The target is a nucleoplasmin-like domain-containing protein from aphids (Aphidinae): MDSLKLTLTTQTGVQFISIGDLTVDRAYPILKMVNKDTQYGRAIICTLEADEGTHLEAYLPKSVQLEDDEIFEFNARTNKNLKLIYKGQWRRAFNITFE

The starting design is an 87-residue minibinder: SARAIRRLKRRQNQYHQLLRRARRLNQQGEDIDEEIVRRLRRLQRNLRQALRESEEDTYEHEWAAGLADVVDRLLELVEQIYRQQQQ

The predicted pose of the binder on its target:
Amino acid sequence: MDSLKLTLTTQTGVQFISIGDLTVDRAYPILKMVNKDTQYGRAIICTLEADEGTHLEAYLPKSVQLEDDEIFEFNARTNKNLKLIYKGQWRRAFNITFE
Amino acid sequence: SARAIRRLKRRQNQYHQLLRRARRLNQQGEDIDEEIVRRLRRLQRNLRQALRESEEDTYEHEWAAGLADVVDRLLELVEQIYRQQQQ
Repeated sequence: MDSLKLTLTTQTGVQFISIGDLTVDRAYPILKMVNKDTQYGRAIICTLEADEGTHLEAYLPKSVQLEDDEIFEFNARTNKNLKLIYKGQWRRAFNITFE
Repeated sequence: SARAIRRLKRRQNQYHQLLRRARRLNQQGEDIDEEIVRRLRRLQRNLRQALRESEEDTYEHEWAAGLADVVDRLLELVEQIYRQQQQ
């Protein structure tokens, strides 16, 4: 009982965001990545750092592909120096880069 | 399309409203009501329809897929809480 209510509370601390709602040209530090098999396809889910310690959950475009061991290595780093940058909508896709 | 994007944004806002309502009830020690479950189920159906209507490899499809996944997760959790309240 209490574990379900605790889980509900922690989900409100990580907010879903579409890539298209990110501020264009703003660099968001990537805090962790998860490769997940969803009912709607395999997806890489990033936890991003935003203002005032807020964490955002963003689903990467399917054109971004990383293997599970690459994700494991990233998550294991003490100093994660990787940022996601949304460059704006281009034609029918989201344009993102990493730095 | 612009129309499809506006609809997805509305669905995203609906998801956030339902999440905040469920969290608020939980924090206040109040029961999750059946209406939240019904609205989440309707939102899930709407997003699955949006996936069928959108082309794969488009940002509309990817947006809908991500939102549908988070809606699925919230619905499963809220349904479990609601079911336990009925015992």

The site includes a target helix carrying Leu4 and Leu8, the aromatic residues Phe16, Tyr40 and Tyr59, and the charged Lys36 and Glu57. The binder meets it mainly through its first and third helices. All structures and binding effects described here are computed, not measured. Each mutant is compared with the parent, the best design so far, and every swap is in the binder.

Glu62, in the third helix, rests on target Pro61 and hydrogen-bonds to the backbone of target Lys62, while Ala65 only grazes target Tyr40. What follows from Glu62 to Asp with Ala65 to Val?

Result: Predicted binding is improved, and this mutant becomes the parent. Asp62 keeps both contacts, and Val65 settles against Tyr40. The added nonpolar contact may explain the gain, though neither swap is tested alone.

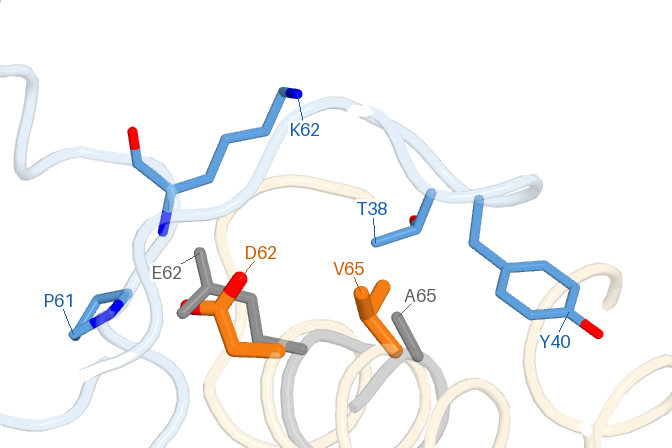
Glu62 to Asp and Ala65 to Val, with old side chains gray, new ones orange, and target Tyr40, Pro61 and Lys62 blue. These views use one predicted model apiece and draw its polar contacts as dashes; the text goes by what most predictions agree on, which may be fewer bonds.

In the third helix, Leu67 and Val70 both lie against target Phe16, and Val70 also meets target Tyr59. How does Leu67 to Pro with Val70 to Ala fare?

Result: The mutant is predicted to bind far worse. Both new residues reach Phe16, but Ala70 loses Tyr59. Proline probably strains the helix and alanine may leave a gap; their shares cannot be separated.

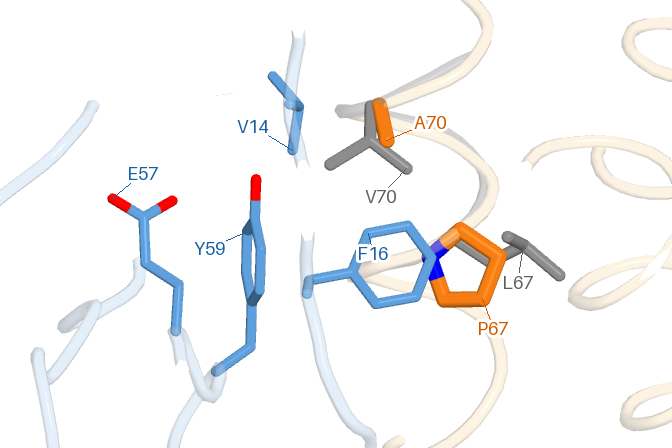
Leu67 to Pro and Val70 to Ala, beside target Phe16 and Tyr59.

Asn26, in the first helix, touches target Lys5 and Leu8 and hydrogen-bonds to target Thr9 and the Lys5 backbone. Gln80, in the third, touches target Leu4. What do Asn26 to Val and Gln80 to Glu do together?

Result: Predicted binding is essentially unchanged. Val26 touches the same residues without hydrogen bonds, and Glu80 still meets Leu4. Nonpolar contact may make up for the lost bonds.

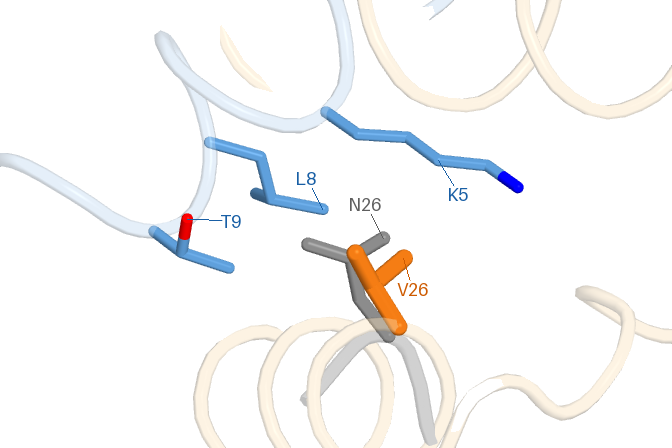
Asn26 to Val, with target Lys5, Leu8 and Thr9.

Midway along the third helix, Asp69 forms a salt bridge with target Lys36, touches target Thr38 and hydrogen-bonds to target Tyr59. What is the effect of Asp69 to Leu?

Result: Predicted affinity decreases. Leu69 lies against target Thr38, Tyr40 and Tyr59, but this packing apparently cannot replace the salt bridge and hydrogen bond.

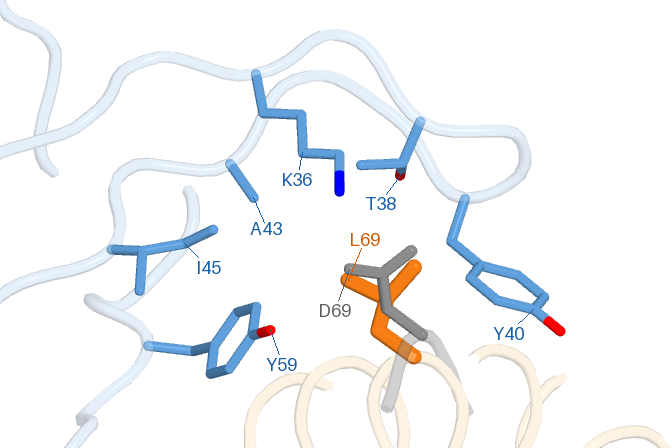
Asp69 to Leu, among target Lys36, Thr38, Tyr40 and Tyr59.

Trp63, early in the third helix, leans on target Ser18. How does Trp63 to Tyr compare with the parent?

Result: The two come out about level in the prediction. Tyr63 keeps Ser18 and adds target Phe16, suggesting that either aromatic side chain can serve.

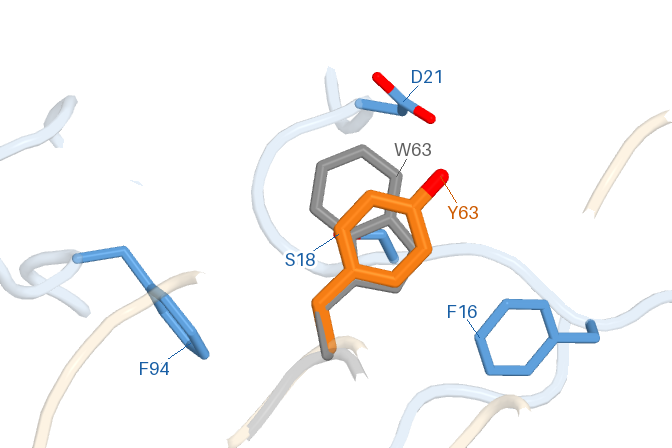
Trp63 to Tyr, near target Phe16, Ser18 and Phe94.

Asp72, in the third helix, touches and hydrogen-bonds to target Tyr40, while Asn26 bonds to target Lys5 and Thr9. What happens with Asn26 to Leu plus Asp72 to Trp?

Result: This mutant comes out behind in the prediction. Leu26 touches target Lys5 and Leu8 without hydrogen bonds, and Trp72 trades Tyr40 for target Gln39. Binder Arg48 loses its hydrogen bonds to Gln39 and Tyr40, so the bulky ring may be disturbing a polar network.

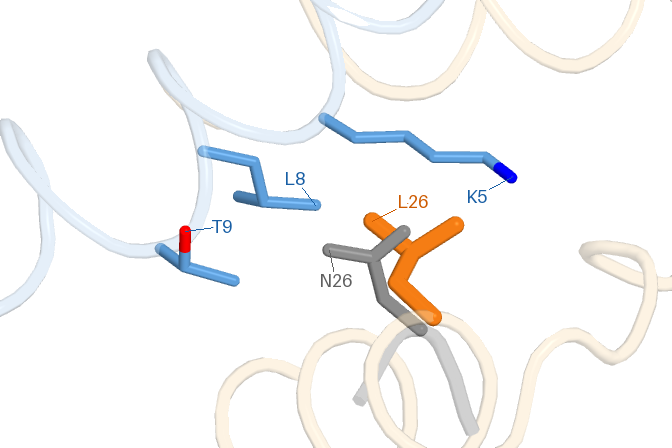
Asn26 to Leu, with target Lys5, Leu8 and Thr9.

What does Asn26 to Ala do alone, given the asparagine's contacts with target Lys5, Leu8 and Thr9?

Result: Predicted affinity stays about the same. Ala26 touches only Lys5, while binder Gln27 picks up Thr9. The asparagine's hydrogen bonds seem dispensable, which points to Trp72 as the likelier problem in the previous mutant.

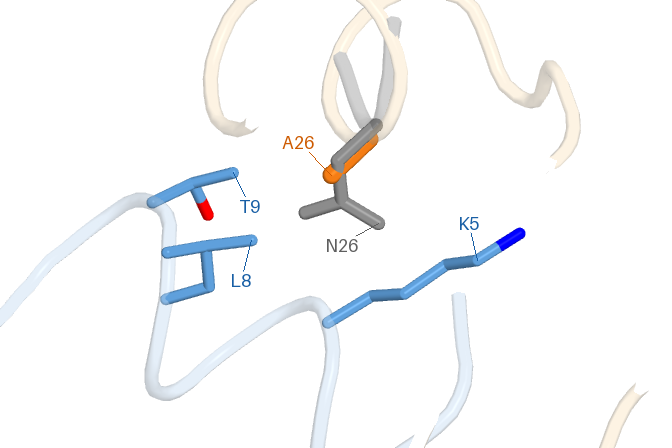
Asn26 to Ala, facing target Lys5, Leu8 and Thr9.

Val70 sits against target Phe16 and Tyr59, and Asp72 bonds to target Tyr40. Where does Val70 to Met with Asp72 to Ile leave the design?

Result: Predicted binding is greatly reduced. Met70 keeps both aromatic partners, and Ile72 touches target Gln39 and Tyr40 without a hydrogen bond. Binder Arg48 loses hold of both Gln39 and Tyr40. The broken network, crowding by methionine, or both could be responsible.

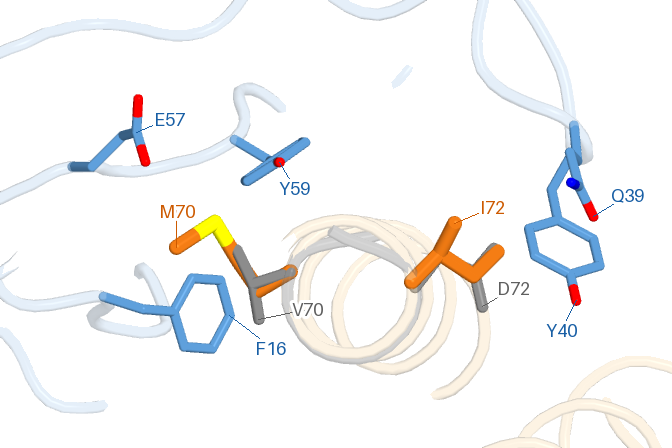
Val70 to Met and Asp72 to Ile, with target Phe16, Gln39, Tyr40 and Tyr59.

Arg73, in the third helix, forms a salt bridge with target Glu57 and hydrogen-bonds to target Tyr59, but lies near the like charge of target Lys36. What comes of Arg73 to Asp?

Result: The mutant is predicted to bind about as well as the parent. Asp73 gives up the arginine's partners and pairs with Lys36, so one salt bridge plausibly substitutes for another.

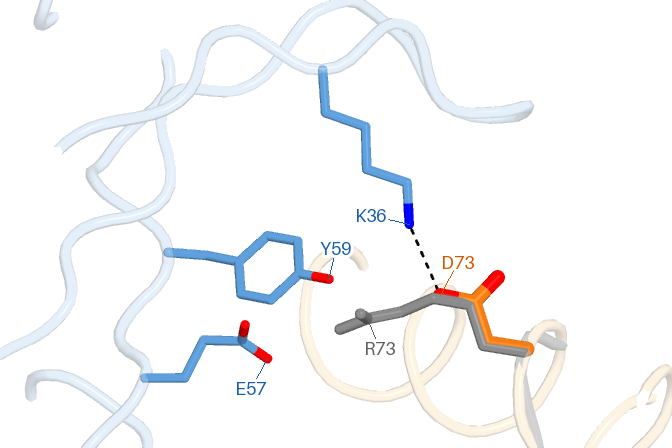
Arg73 to Asp, near target Lys36, Glu57 and Tyr59.

In the first helix, Arg23 touches and hydrogen-bonds to target Thr12. How does Arg23 to Glu fare?

Result: Predicted binding is effectively unchanged. Glu23 still touches Thr12 without the hydrogen bond, suggesting that neither that bond nor the positive charge matters much.

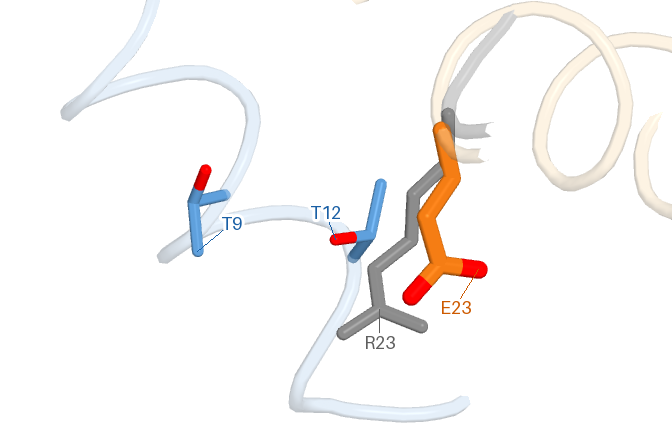
Arg23 to Glu, beside target Thr9 and Thr12.

Leu77, late in the third helix, nestles against target Leu4, Thr7 and Leu8. What is the effect of Leu77 to Phe?

Result: The mutant is predicted to bind worse. Phe77 keeps Leu4 and Thr7, but both it and binder Ile81 lose Leu8. The flat ring probably fits this helical surface less snugly than leucine does.

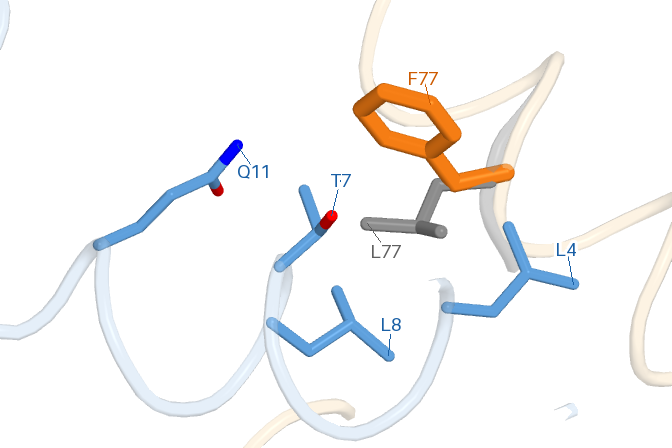
Leu77 to Phe, with target Leu4, Thr7, Leu8 and Gln11.

Gly66, in the third helix, makes only glancing contact with target Phe16 and Tyr59. What happens with Gly66 to Leu?

Result: Predicted affinity decreases sharply. No reliable bound arrangement emerges, so new contacts cannot be described. A likely reason is that glycine lets the helix approach the target closely, leaving no room for leucine.

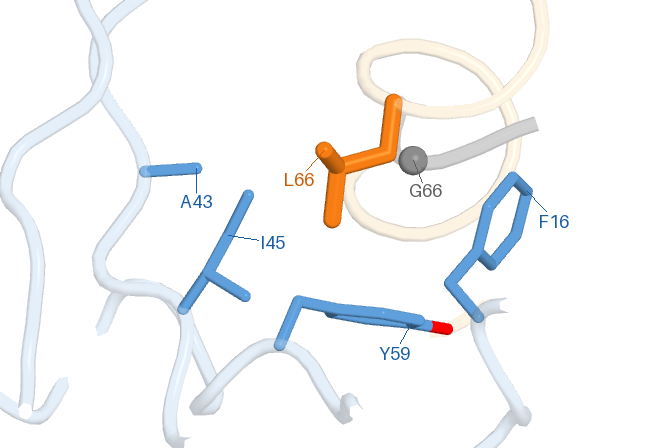
Gly66 to Leu, with target Phe16, Ala43, Ile45 and Tyr59.

How does Arg23 to Tyr compare with the parent, whose arginine hydrogen-bonds to target Thr12?

Result: Neither comes out clearly ahead in the prediction. Tyr23 lies against target Thr9 and Thr12 without the hydrogen bond. As with glutamate, this position appears tolerant.

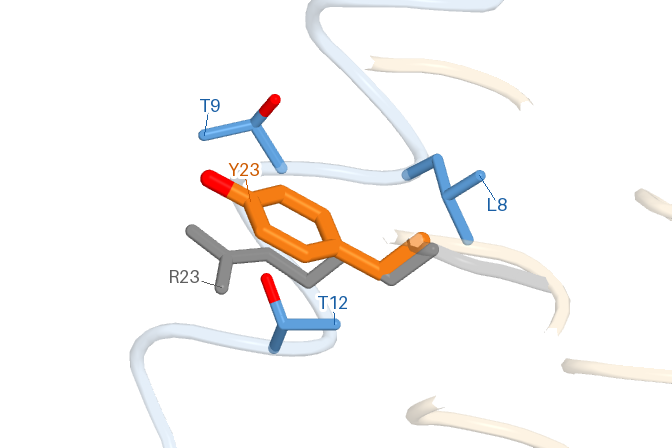
Arg23 to Tyr, beside target Leu8, Thr9 and Thr12.

Asp69 engages target Lys36, Thr38 and Tyr59, while Ile81, near the end of the third helix, touches target Leu4 and Leu8. What do Asp69 to Glu and Ile81 to Met do together?

Result: The mutant falls far behind in the prediction. Both new residues keep their partners, although binder Arg73 loses its hydrogen bond to Tyr59. The contacts do not explain so large a drop, and neither swap can be singled out.

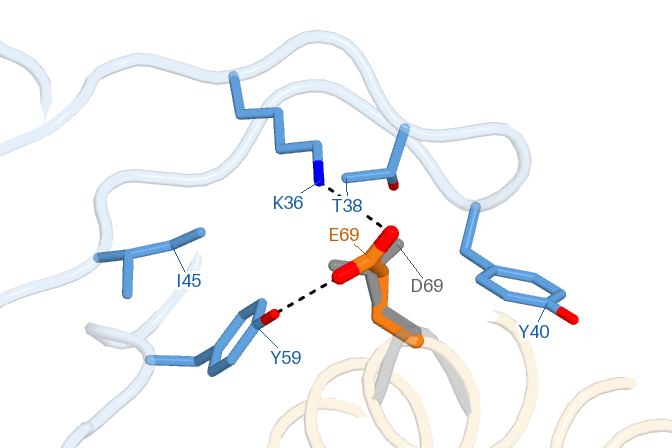
Asp69 to Glu, among target Lys36, Thr38 and Tyr59.

Asn26 hydrogen-bonds to target Lys5 and Thr9, and Asp72 to target Tyr40. What follows from Asn26 to Asp with Asp72 to Pro?

Result: Predicted binding is reduced by a wide margin. Asp26 touches only target Leu8, Pro72 makes no lasting contact, and binder Arg48 again loses target Gln39 and Tyr40. Proline may distort the helix and undo that network, though the new charge at position 26 could contribute.

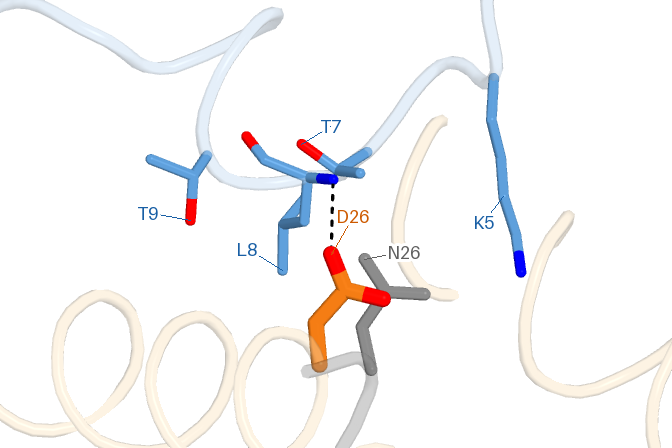
Asn26 to Asp, with target Lys5, Leu8 and Thr9.

Ala68, in the third helix, rests against target Tyr40. What does Ala68 to Leu do?

Result: Predicted affinity decreases. Leu68 still meets Tyr40, but binder Arg48 no longer lies against that residue. The larger side chain may crowd its neighbor out of position.

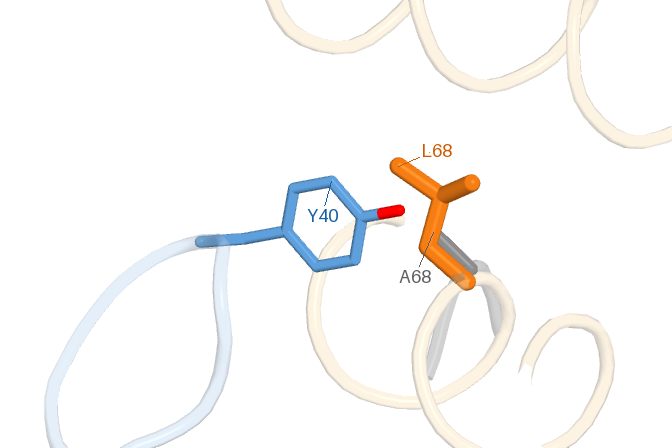
Ala68 to Leu, next to target Tyr40.

Ile5, near the start of the first helix, has no consistent contact with the target. How does Ile5 to Tyr fare?

Result: The mutant is predicted to bind better and becomes the parent. Tyr5 brushes target Gly20, Asp21 and Phe94, and binder Trp63 gains contact with Phe94. The longer side chain may help close this edge of the interface, though such light contacts leave the reason uncertain.

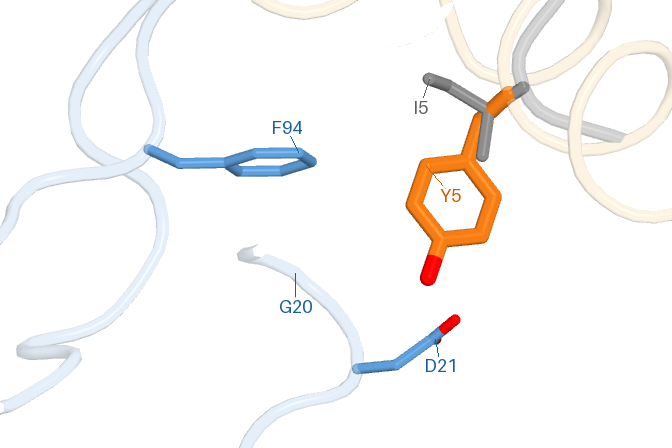
Ile5 to Tyr, near target Gly20, Asp21 and Phe94.

In this parent, Arg73 still bonds to target Glu57 and Tyr59 and sits near target Lys36. What comes of Arg73 to Tyr?

Result: Predicted binding is about unchanged. Tyr73 touches target Gln11 instead. Relief from repulsion by Lys36 may offset the lost bonds, as it may with aspartate.

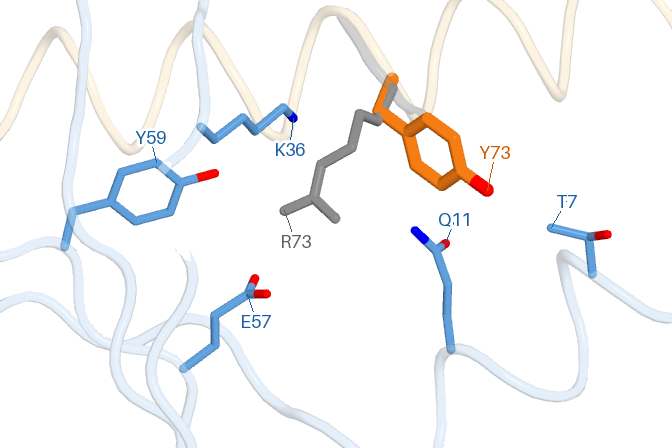
Arg73 to Tyr, with target Gln11, Lys36, Glu57 and Tyr59.

The best design overall carries Ile5 to Tyr, Glu62 to Asp and Ala65 to Val, and is predicted to bind far better than the start: SARAYRRLKRRQNQYHQLLRRARRLNQQGEDIDEEIVRRLRRLQRNLRQALRESEEDTYEHDWAVGLADVVDRLLELVEQIYRQQQQ

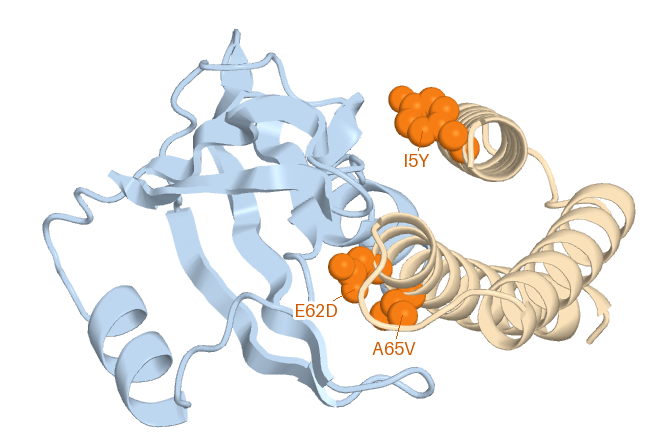
The whole complex, with the target pale blue, the binder pale orange and the side chains that differ from the start as orange spheres.

Against this target, the predictions favor a closely fitted third helix. On the binder, that means glycine at 66, a small side chain at 68, and aliphatic Leu67 and Val70 against target Phe16, with Leu77 and Ile81 covering target Leu4 and Leu8. Polar contacts appear to matter too: binder Asp69 with target Lys36 and Tyr59, and binder Asp72 and Arg48 around target Tyr40. Tyrosine at binder position 5 is favored, as is the pair of Asp62 and Val65.

Binder positions 23 and 73 accept quite different side chains, 26 accepts alanine or valine, and 63 takes tyrosine as well as tryptophan. The predictions argue against added bulk at 66, 68 or 77 and against leucine in place of Asp69. With less certainty, because those swaps come in pairs, they also argue against proline within the third helix, resizing Val70, lengthening Asp69 alongside methionine at 81, and giving up Asp72.